Side-chain substitutions in a minibinder for a MarR-type protein

The target is an HTH marR-type domain-containing protein from Alphaproteobacteria: MPQTPPDIVALAEAVRPAVLHVSRRLRQAGQRTGLSAQDVLVLVQVRKQPGIGVSALADAERITRPTMSLHVKRLEAAGLLARRGDDSDGRRCGLTITPAAQGKLDEIRRERNDWLVERLAQLTPAERHLLAEAAPALERLADL

The starting design is a 64-residue minibinder: MTKEELFNLIKDAYIDIRAKGGRPDGLFVLSEASNIWFKKRGIDVDFDDIGKVALEFLDWLDEQ

Modelled complex:
């Protein structure tokens, strides 16, 4: 493979820790809802794929089905997950998030946005401009 | 158990699992693998607590 130019290497070394630090602070900002990080991962995945089953969730997270099943049962008992549609054998269980879960995910989003707005307001106008220009590039990086 | 003690236990589990060819490279994967690793050694820790500290451990790894 061709050698990576030094300016690209330098950019990666600057961007990686900055992105990781901001990401960590955003996760911390959303912790008031009482949901564990695993709870959020499951709820977000089900929201993305309404009707997903426990086996597919376990595969997506690369854990055992019994472990995922216990998490799902706990979230159902808490009123955060529901089964999609009824059938007689009960084994076909597409999952959906409930309005309560959506409310908690919305609260997490609001808390993270508030944290970020407060921080952005402390930057210079030039810094905010650079971030606004960079945001689409960061989205493309995550999707490549 | 303190957060620091649990962090070090998760670190020990991570090192051992990787030495044996495992790749516990996600929050759920590391949490489950650590829980299994703990149970084999008679260590009883709540899975949600494992998840909280495993997340901090993964963040620490990324910064190294």
């Amino acid at each position: 493979m061709p050698q990576t130019p030094p300016d690209i290497v330098a950019l990666a070394e600057a961007v990686r820790p900055a992105v990781l630090h901001v990401s960590r602070r955003l996760r911390q900002a959303g912790q008031r809802t009482g949901l564990s990080a695993q709870d959020v991962l499951v709820l977000v995945q089900v929201r993305k794929q309404p009707g997903i089953g426990v086996s597919a969730l376990a595969d997506a997270e690369r854990i055992t089905r019994p472990t995922m099943s216990l998490h799902v049962k706990r979230l159902e008992a808490a009123g955060l997950l529901a089964r999609r549609g009824d059938d007689s054998d009960g084994r076909r269980c597409g999952l959906t998030i409930t309005p309560a879960a959506q409310g908690k995910l919305d609260e997490i989003r609001r808390e993270r946005n508030d944290w970020l707005v407060e921080r952005l307001a402390q930057l210079t106008p030039a810094e905010r401009h650079l971030l606004a220009e960079a945001a689409p590039a960061l989205e493309r990086l995550a999707d490549l | 158990m303190t957060k620091e003690e649990l962090f070090n236990l998760i670190k020990d589990a991570y090192i051992d699992i990787r030495a044996k060819g495992g790749r516990p490279d996600g929050l759920f994967v590391l949490s489950e693998a650590s829980n299994i690793w703990f149970k084999k050694r008679g260590i009883d820790v709540d899975f949600d607590d494992i998840g909280k500290v495993a997340l901090e451990f993964l963040d620490w790894l990324d910064e190294q």

The binder's second helix lies against target helix residues Ala37, Gln38, Leu41, Val42 and His71, and the target loop from Arg62 to Thr64. Its third helix reaches a basic stretch of target helix carrying Arg16, Arg24 and Arg27. All structures and outcomes described here are computed predictions, untested by experiment. Each design is compared with its parent, the best design so far.

The first design carries E32Y/G51N. Binder Glu32 hydrogen-bonds to target Thr64 and Thr67, while binder Gly51 only grazes target Gln38. The pair gives a poorer predicted binder, with no reliable placement on the target. Losing the carboxylate may matter, but the two effects cannot be separated.

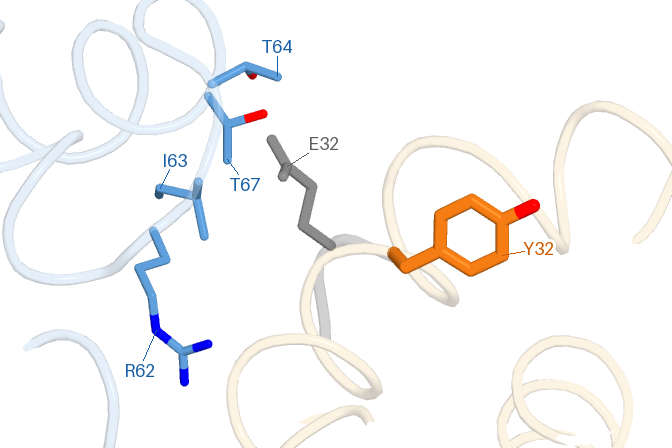
E32Y laid onto the parent's pose near target Thr64 and Thr67, with the old side chain gray, the new one orange and target residues blue. Each close-up shows one of several predicted models, with close polar atoms joined by dashes; the discussion ignores those that don't recur across predictions.

L27R replaces a second-helix leucine that rests against target Ala37 and Leu41. The design comes out behind in the prediction and has no well-defined binding mode. A long, charged side chain probably suits this nonpolar patch badly.

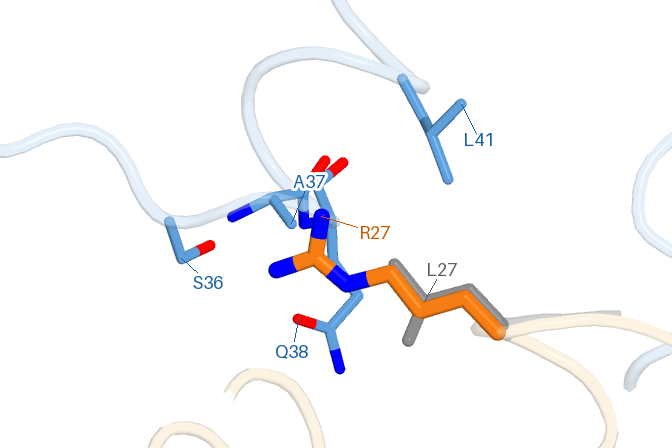
L27R laid onto the parent's pose beside target Ala37 and Leu41.

F28K/D62L alters both contacting helices. Binder Phe28 sits among target Gln38, Val42, Glu61, Ile63, Met68 and His71; binder Asp62 touches target Leu20 and makes a backbone hydrogen bond to target Arg16. The predicted effect is negative, and the complex becomes uncertain. Burying a lysine is a plausible cost, though either substitution could be responsible.

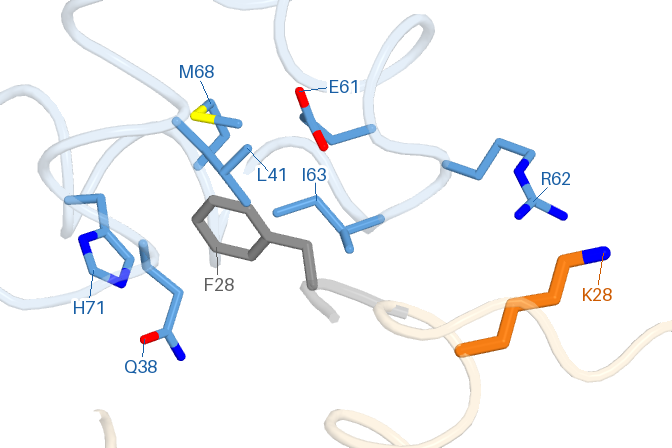
F28K laid onto the parent's pose among target Gln38, Ile63, Met68 and His71.

D59A shortens a third-helix aspartate that forms a salt bridge with target Arg27 and leans on target Arg24. This design is predicted to bind more weakly. No dependable pose emerges, presumably because alanine offers the arginines no countercharge.

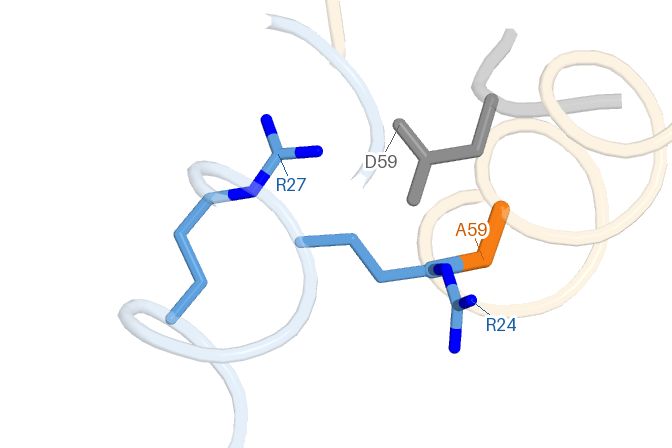
D59A beside target Arg24 and Arg27.

E32H exchanges the binder glutamate that hydrogen-bonds to both the backbone and side chain of target Thr64. The result is a poorer predicted binder, without a settled position. An imidazole probably cannot reproduce the bonding of a forked carboxylate.

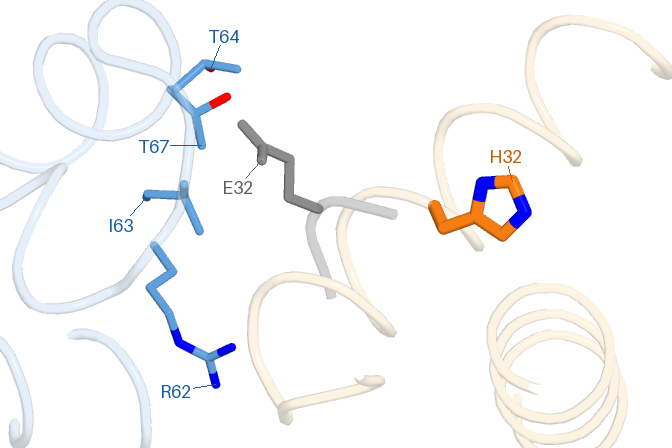
E32H laid onto the parent's pose near target Thr64 and Thr67.

G51S/D59A changes the binder glycine near target Gln38 and the binder aspartate paired with target Arg27. It falls behind in the prediction, its placement unresolved. D59A is unfavorable alone, so the serine's part is unknown.

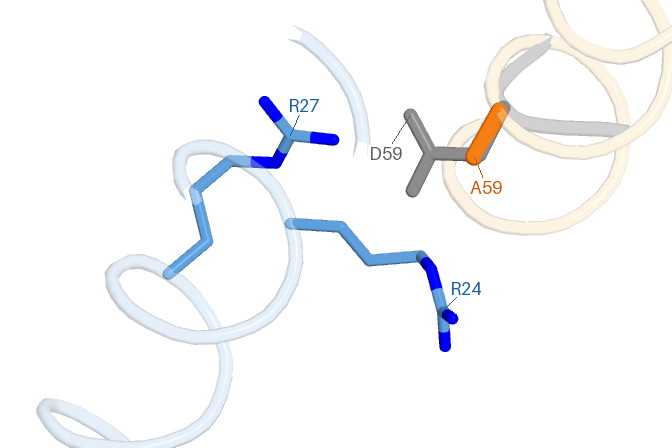
D59A from the double substitution, laid onto the parent's pose by target Arg24 and Arg27.

D59L puts leucine in place of the same aspartate facing target Arg24 and Arg27. The predicted effect is negative, with no trustworthy geometry. Taken with alanine, this suggests that nonpolar side chains, small or large, cannot stand in for the charge.

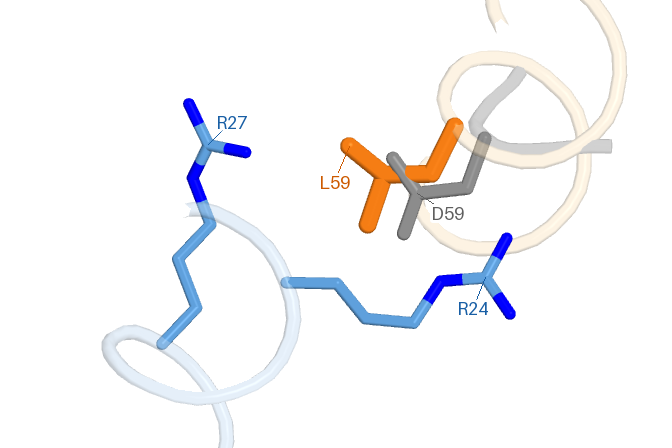
D59L beside target Arg24 and Arg27.

E32R reverses the charge of the binder residue bonded to target Thr64 and Thr67. Weaker binding is predicted, and the pose is unclear. Arginine donates hydrogen bonds where the target appears to need an acceptor. The starting design is still the parent.

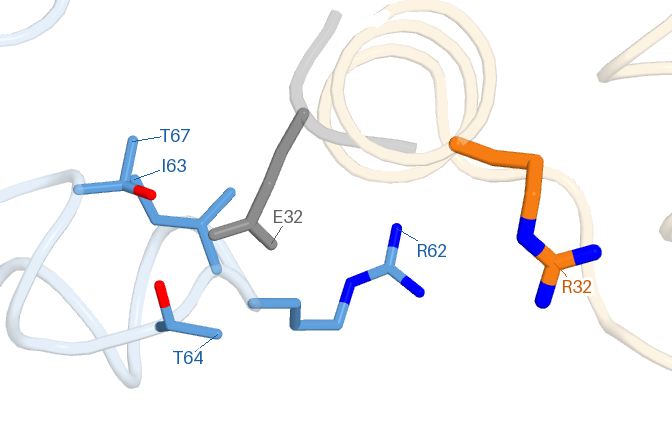
E32R laid onto the parent's pose near target Arg62, Thr64 and Thr67.

D12A/V29Q changes binder Asp12, a first-helix residue with no lasting target contact, and binder Val29, which lies against target Arg62. The design comes out ahead in the prediction and becomes the parent. Binder Gln29 keeps that contact and adds a hydrogen bond to the arginine, while Ala12 remains uninvolved. Binder Asp25 loses its salt bridge to the same arginine, and binder Leu27 leaves target Leu41. The new bond may explain the gain, but neither substitution is tested alone.

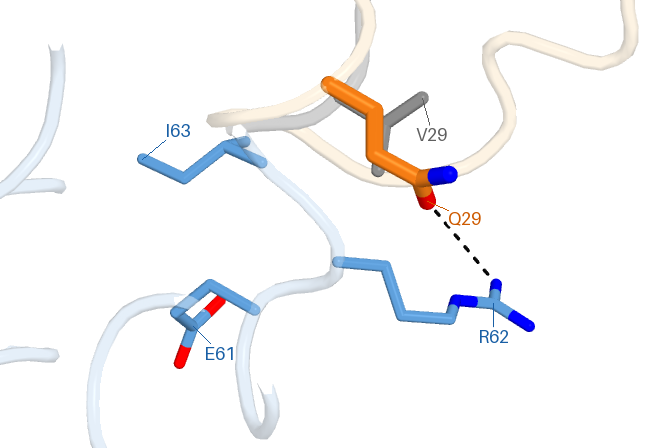
V29Q beside target Glu61, Arg62 and Ile63.

Q29A/G51S removes the binder amide bonded to target Arg62 and enlarges the glycine near target Gln38. This is a far poorer predicted binder, lacking a reliable pose. Lost contact with the loop, crowding by the serine, or both could be the cause.

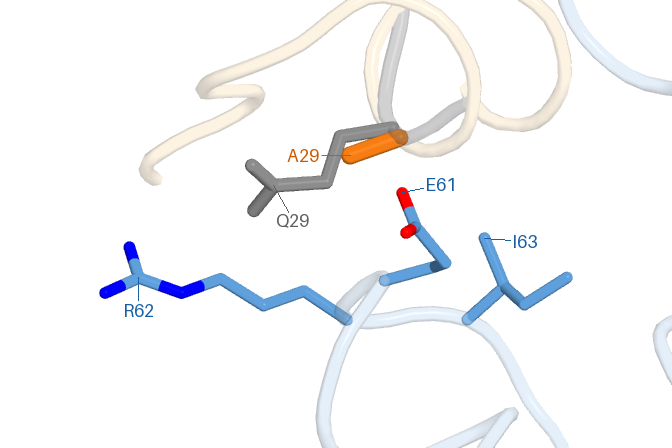
Q29A beside target Glu61, Arg62 and Ile63.

F28Y adds a hydroxyl to the binder ring lodged among target Val42, Ile63, Met68 and His71. The predicted effect is negative. Tyrosine keeps the ring's contacts and even hydrogen-bonds to target His71, so the contacts do not explain the loss. Extra bulk or the cost of burying a hydroxyl might.

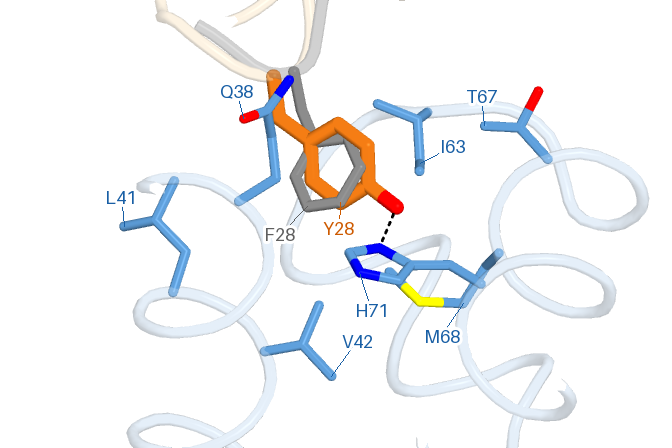
F28Y among target Val42, Ile63, Met68 and His71.

E32L makes a nonpolar residue of the binder glutamate that touches target Ile63 and bonds to target Thr64 and Thr67. The design is predicted to bind much more weakly and finds no clear placement. Leucine's side chain cannot hydrogen-bond, which again points to a need for the carboxylate.

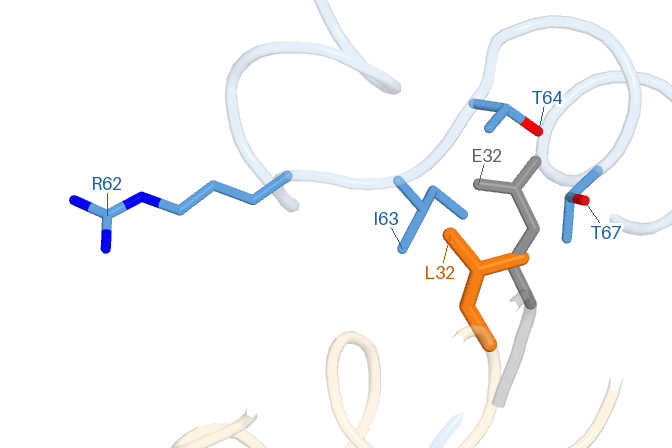
E32L near target Ile63, Thr64 and Thr67.

F28L trades the binder ring among target Val42, Ile63, Met68 and His71 for a smaller, branched side chain. It gives a better predicted binder and is carried forward. Binder Leu28 gives up target Ile63 and Met68 but gains target Leu41. Binder Leu27, Gln29 and Phe47 pick up contacts with target Leu41, Ile63 and His71, respectively, although the glutamine loses its hydrogen bond. Less bulk may let the neighbors settle closer.

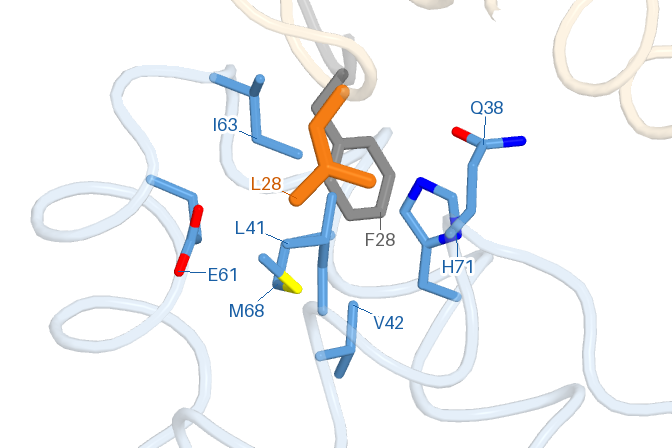
F28L among target Gln38, Leu41, Val42 and His71.

L28F/S31A restores the ring where binder Leu28 meets target Leu41 and Val42, and trims binder Ser31, which here only brushes target Gln38. The design comes out far behind in the prediction. The ring regains its former contacts, but binder Gln29 and Phe47 lose target Ile63 and His71. Binder Asp48 loses its salt bridge to target Arg74 and approaches the like-charged target Asp39. The loss exceeds the gain from F28L, suggesting that the serine also contributes.

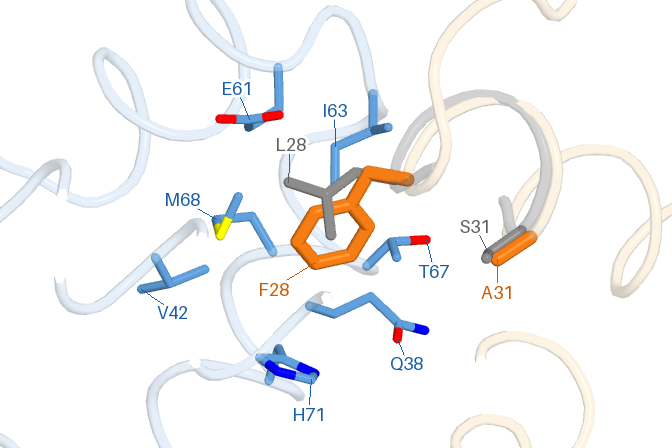
L28F/S31A near target Gln38, Val42, Ile63 and His71.

Q29I places a beta-branched residue where the binder's glutamine lies along target Arg62 and Ile63. The predicted effect is strongly negative, leaving no credible pose. Like the original valine, isoleucine may lack the reach and polarity this loop favors.

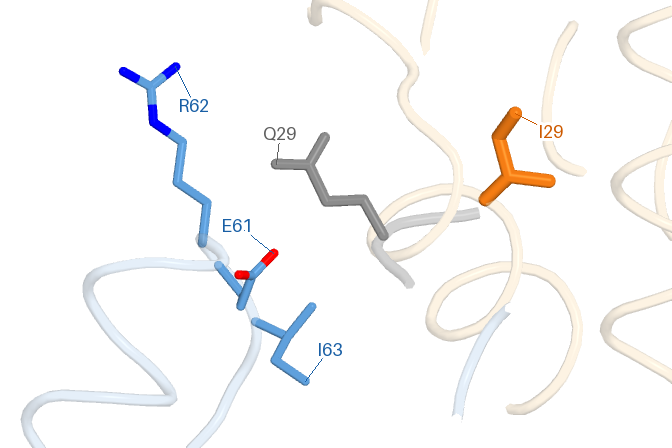
Q29I laid onto the parent's pose beside target Arg62 and Ile63.

Q29L sets leucine at the same position against target Arg62 and Ile63. Much weaker binding is predicted, and the arrangement is uncertain. Because leucine branches farther out, the missing amide seems a likelier cause than branching.

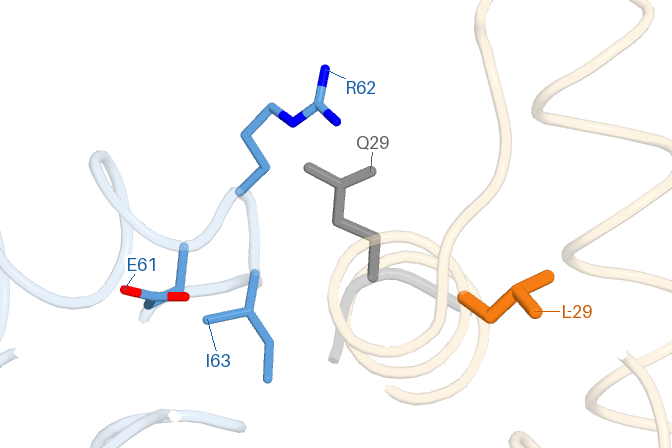
Q29L beside target Glu61, Arg62 and Ile63.

F47L replaces a third-helix ring that contacts target Thr67 and His71. The design is predicted to bind more tightly and becomes the parent. Binder Leu47 keeps target His71 and meets target Leu70 instead of the threonine. A closer aliphatic fit may outweigh the approach of binder Asp48 to target Asp39.

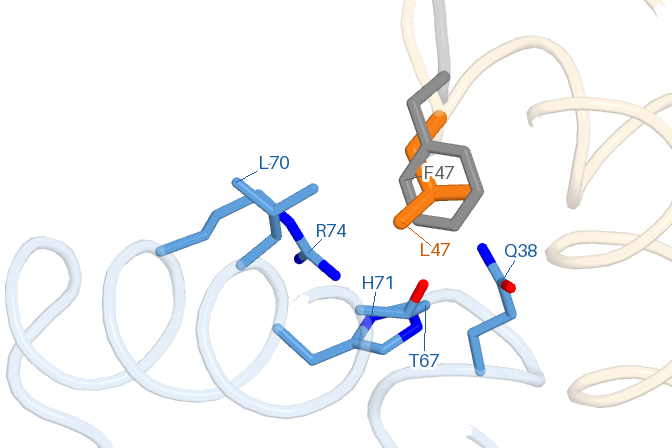
F47L near target Thr67, Leu70 and His71.

E63H changes a glutamate near the binder's C-terminus that forms a salt bridge with target Arg24. It comes out behind in the prediction. The histidine hydrogen-bonds to target His21 instead, apparently a poor exchange for the ion pair.

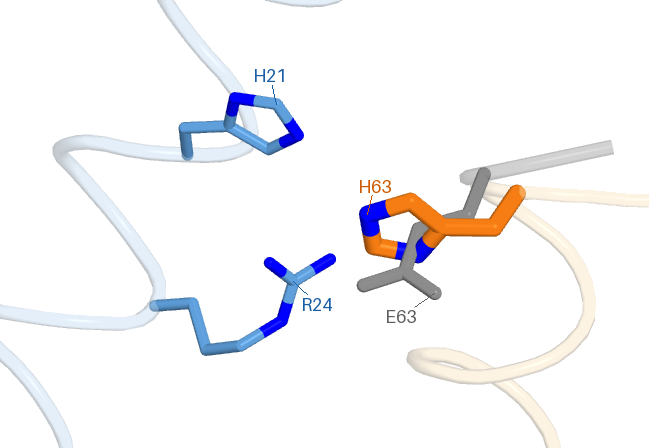
E63H near target His21 and Arg24.

The best design overall, a far better predicted binder than the start and one with a confidently modelled interface, carries D12A/F28L/V29Q/F47L: MTKEELFNLIKAAYIDIRAKGGRPDGLLQLSEASNIWFKKRGIDVDLDDIGKVALEFLDWLDEQ

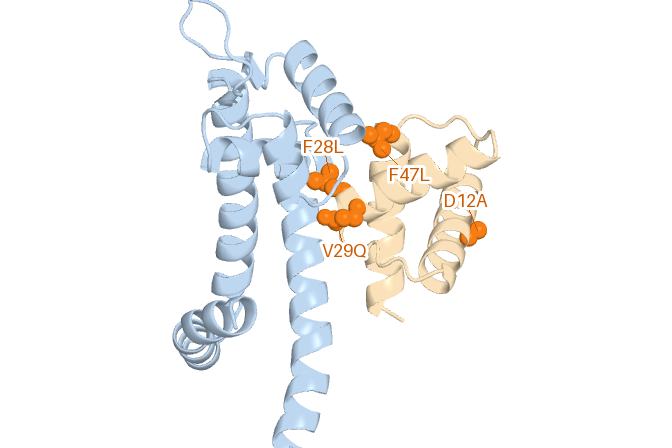
The final complex, with the target pale blue, the binder pale orange and the side chains that differ from the start as orange spheres.

Against this target, the predictions favor moderately sized nonpolar side chains flanked by specific polar ones. Leucine suits binder positions 27, 28 and 47, which together cover target Ala37, Leu41, Val42, Leu70 and His71. Binder position 29 favors glutamine, which in the final model lies on target Arg62 and hydrogen-bonds to the backbone of target Glu61. Binder Glu32 is preferred for target Thr64 and Thr67, and binder Ser31, bonded to target Gln38, is probably worth keeping. Acids at binder positions 59 and 63 pair with target Arg27 and Arg24. In the binder, the predictions disfavor arginine at 27, aromatic bulk at 28 and 47, nonpolar residues at 29, and removal of the carboxylate at 32, 59 or 63.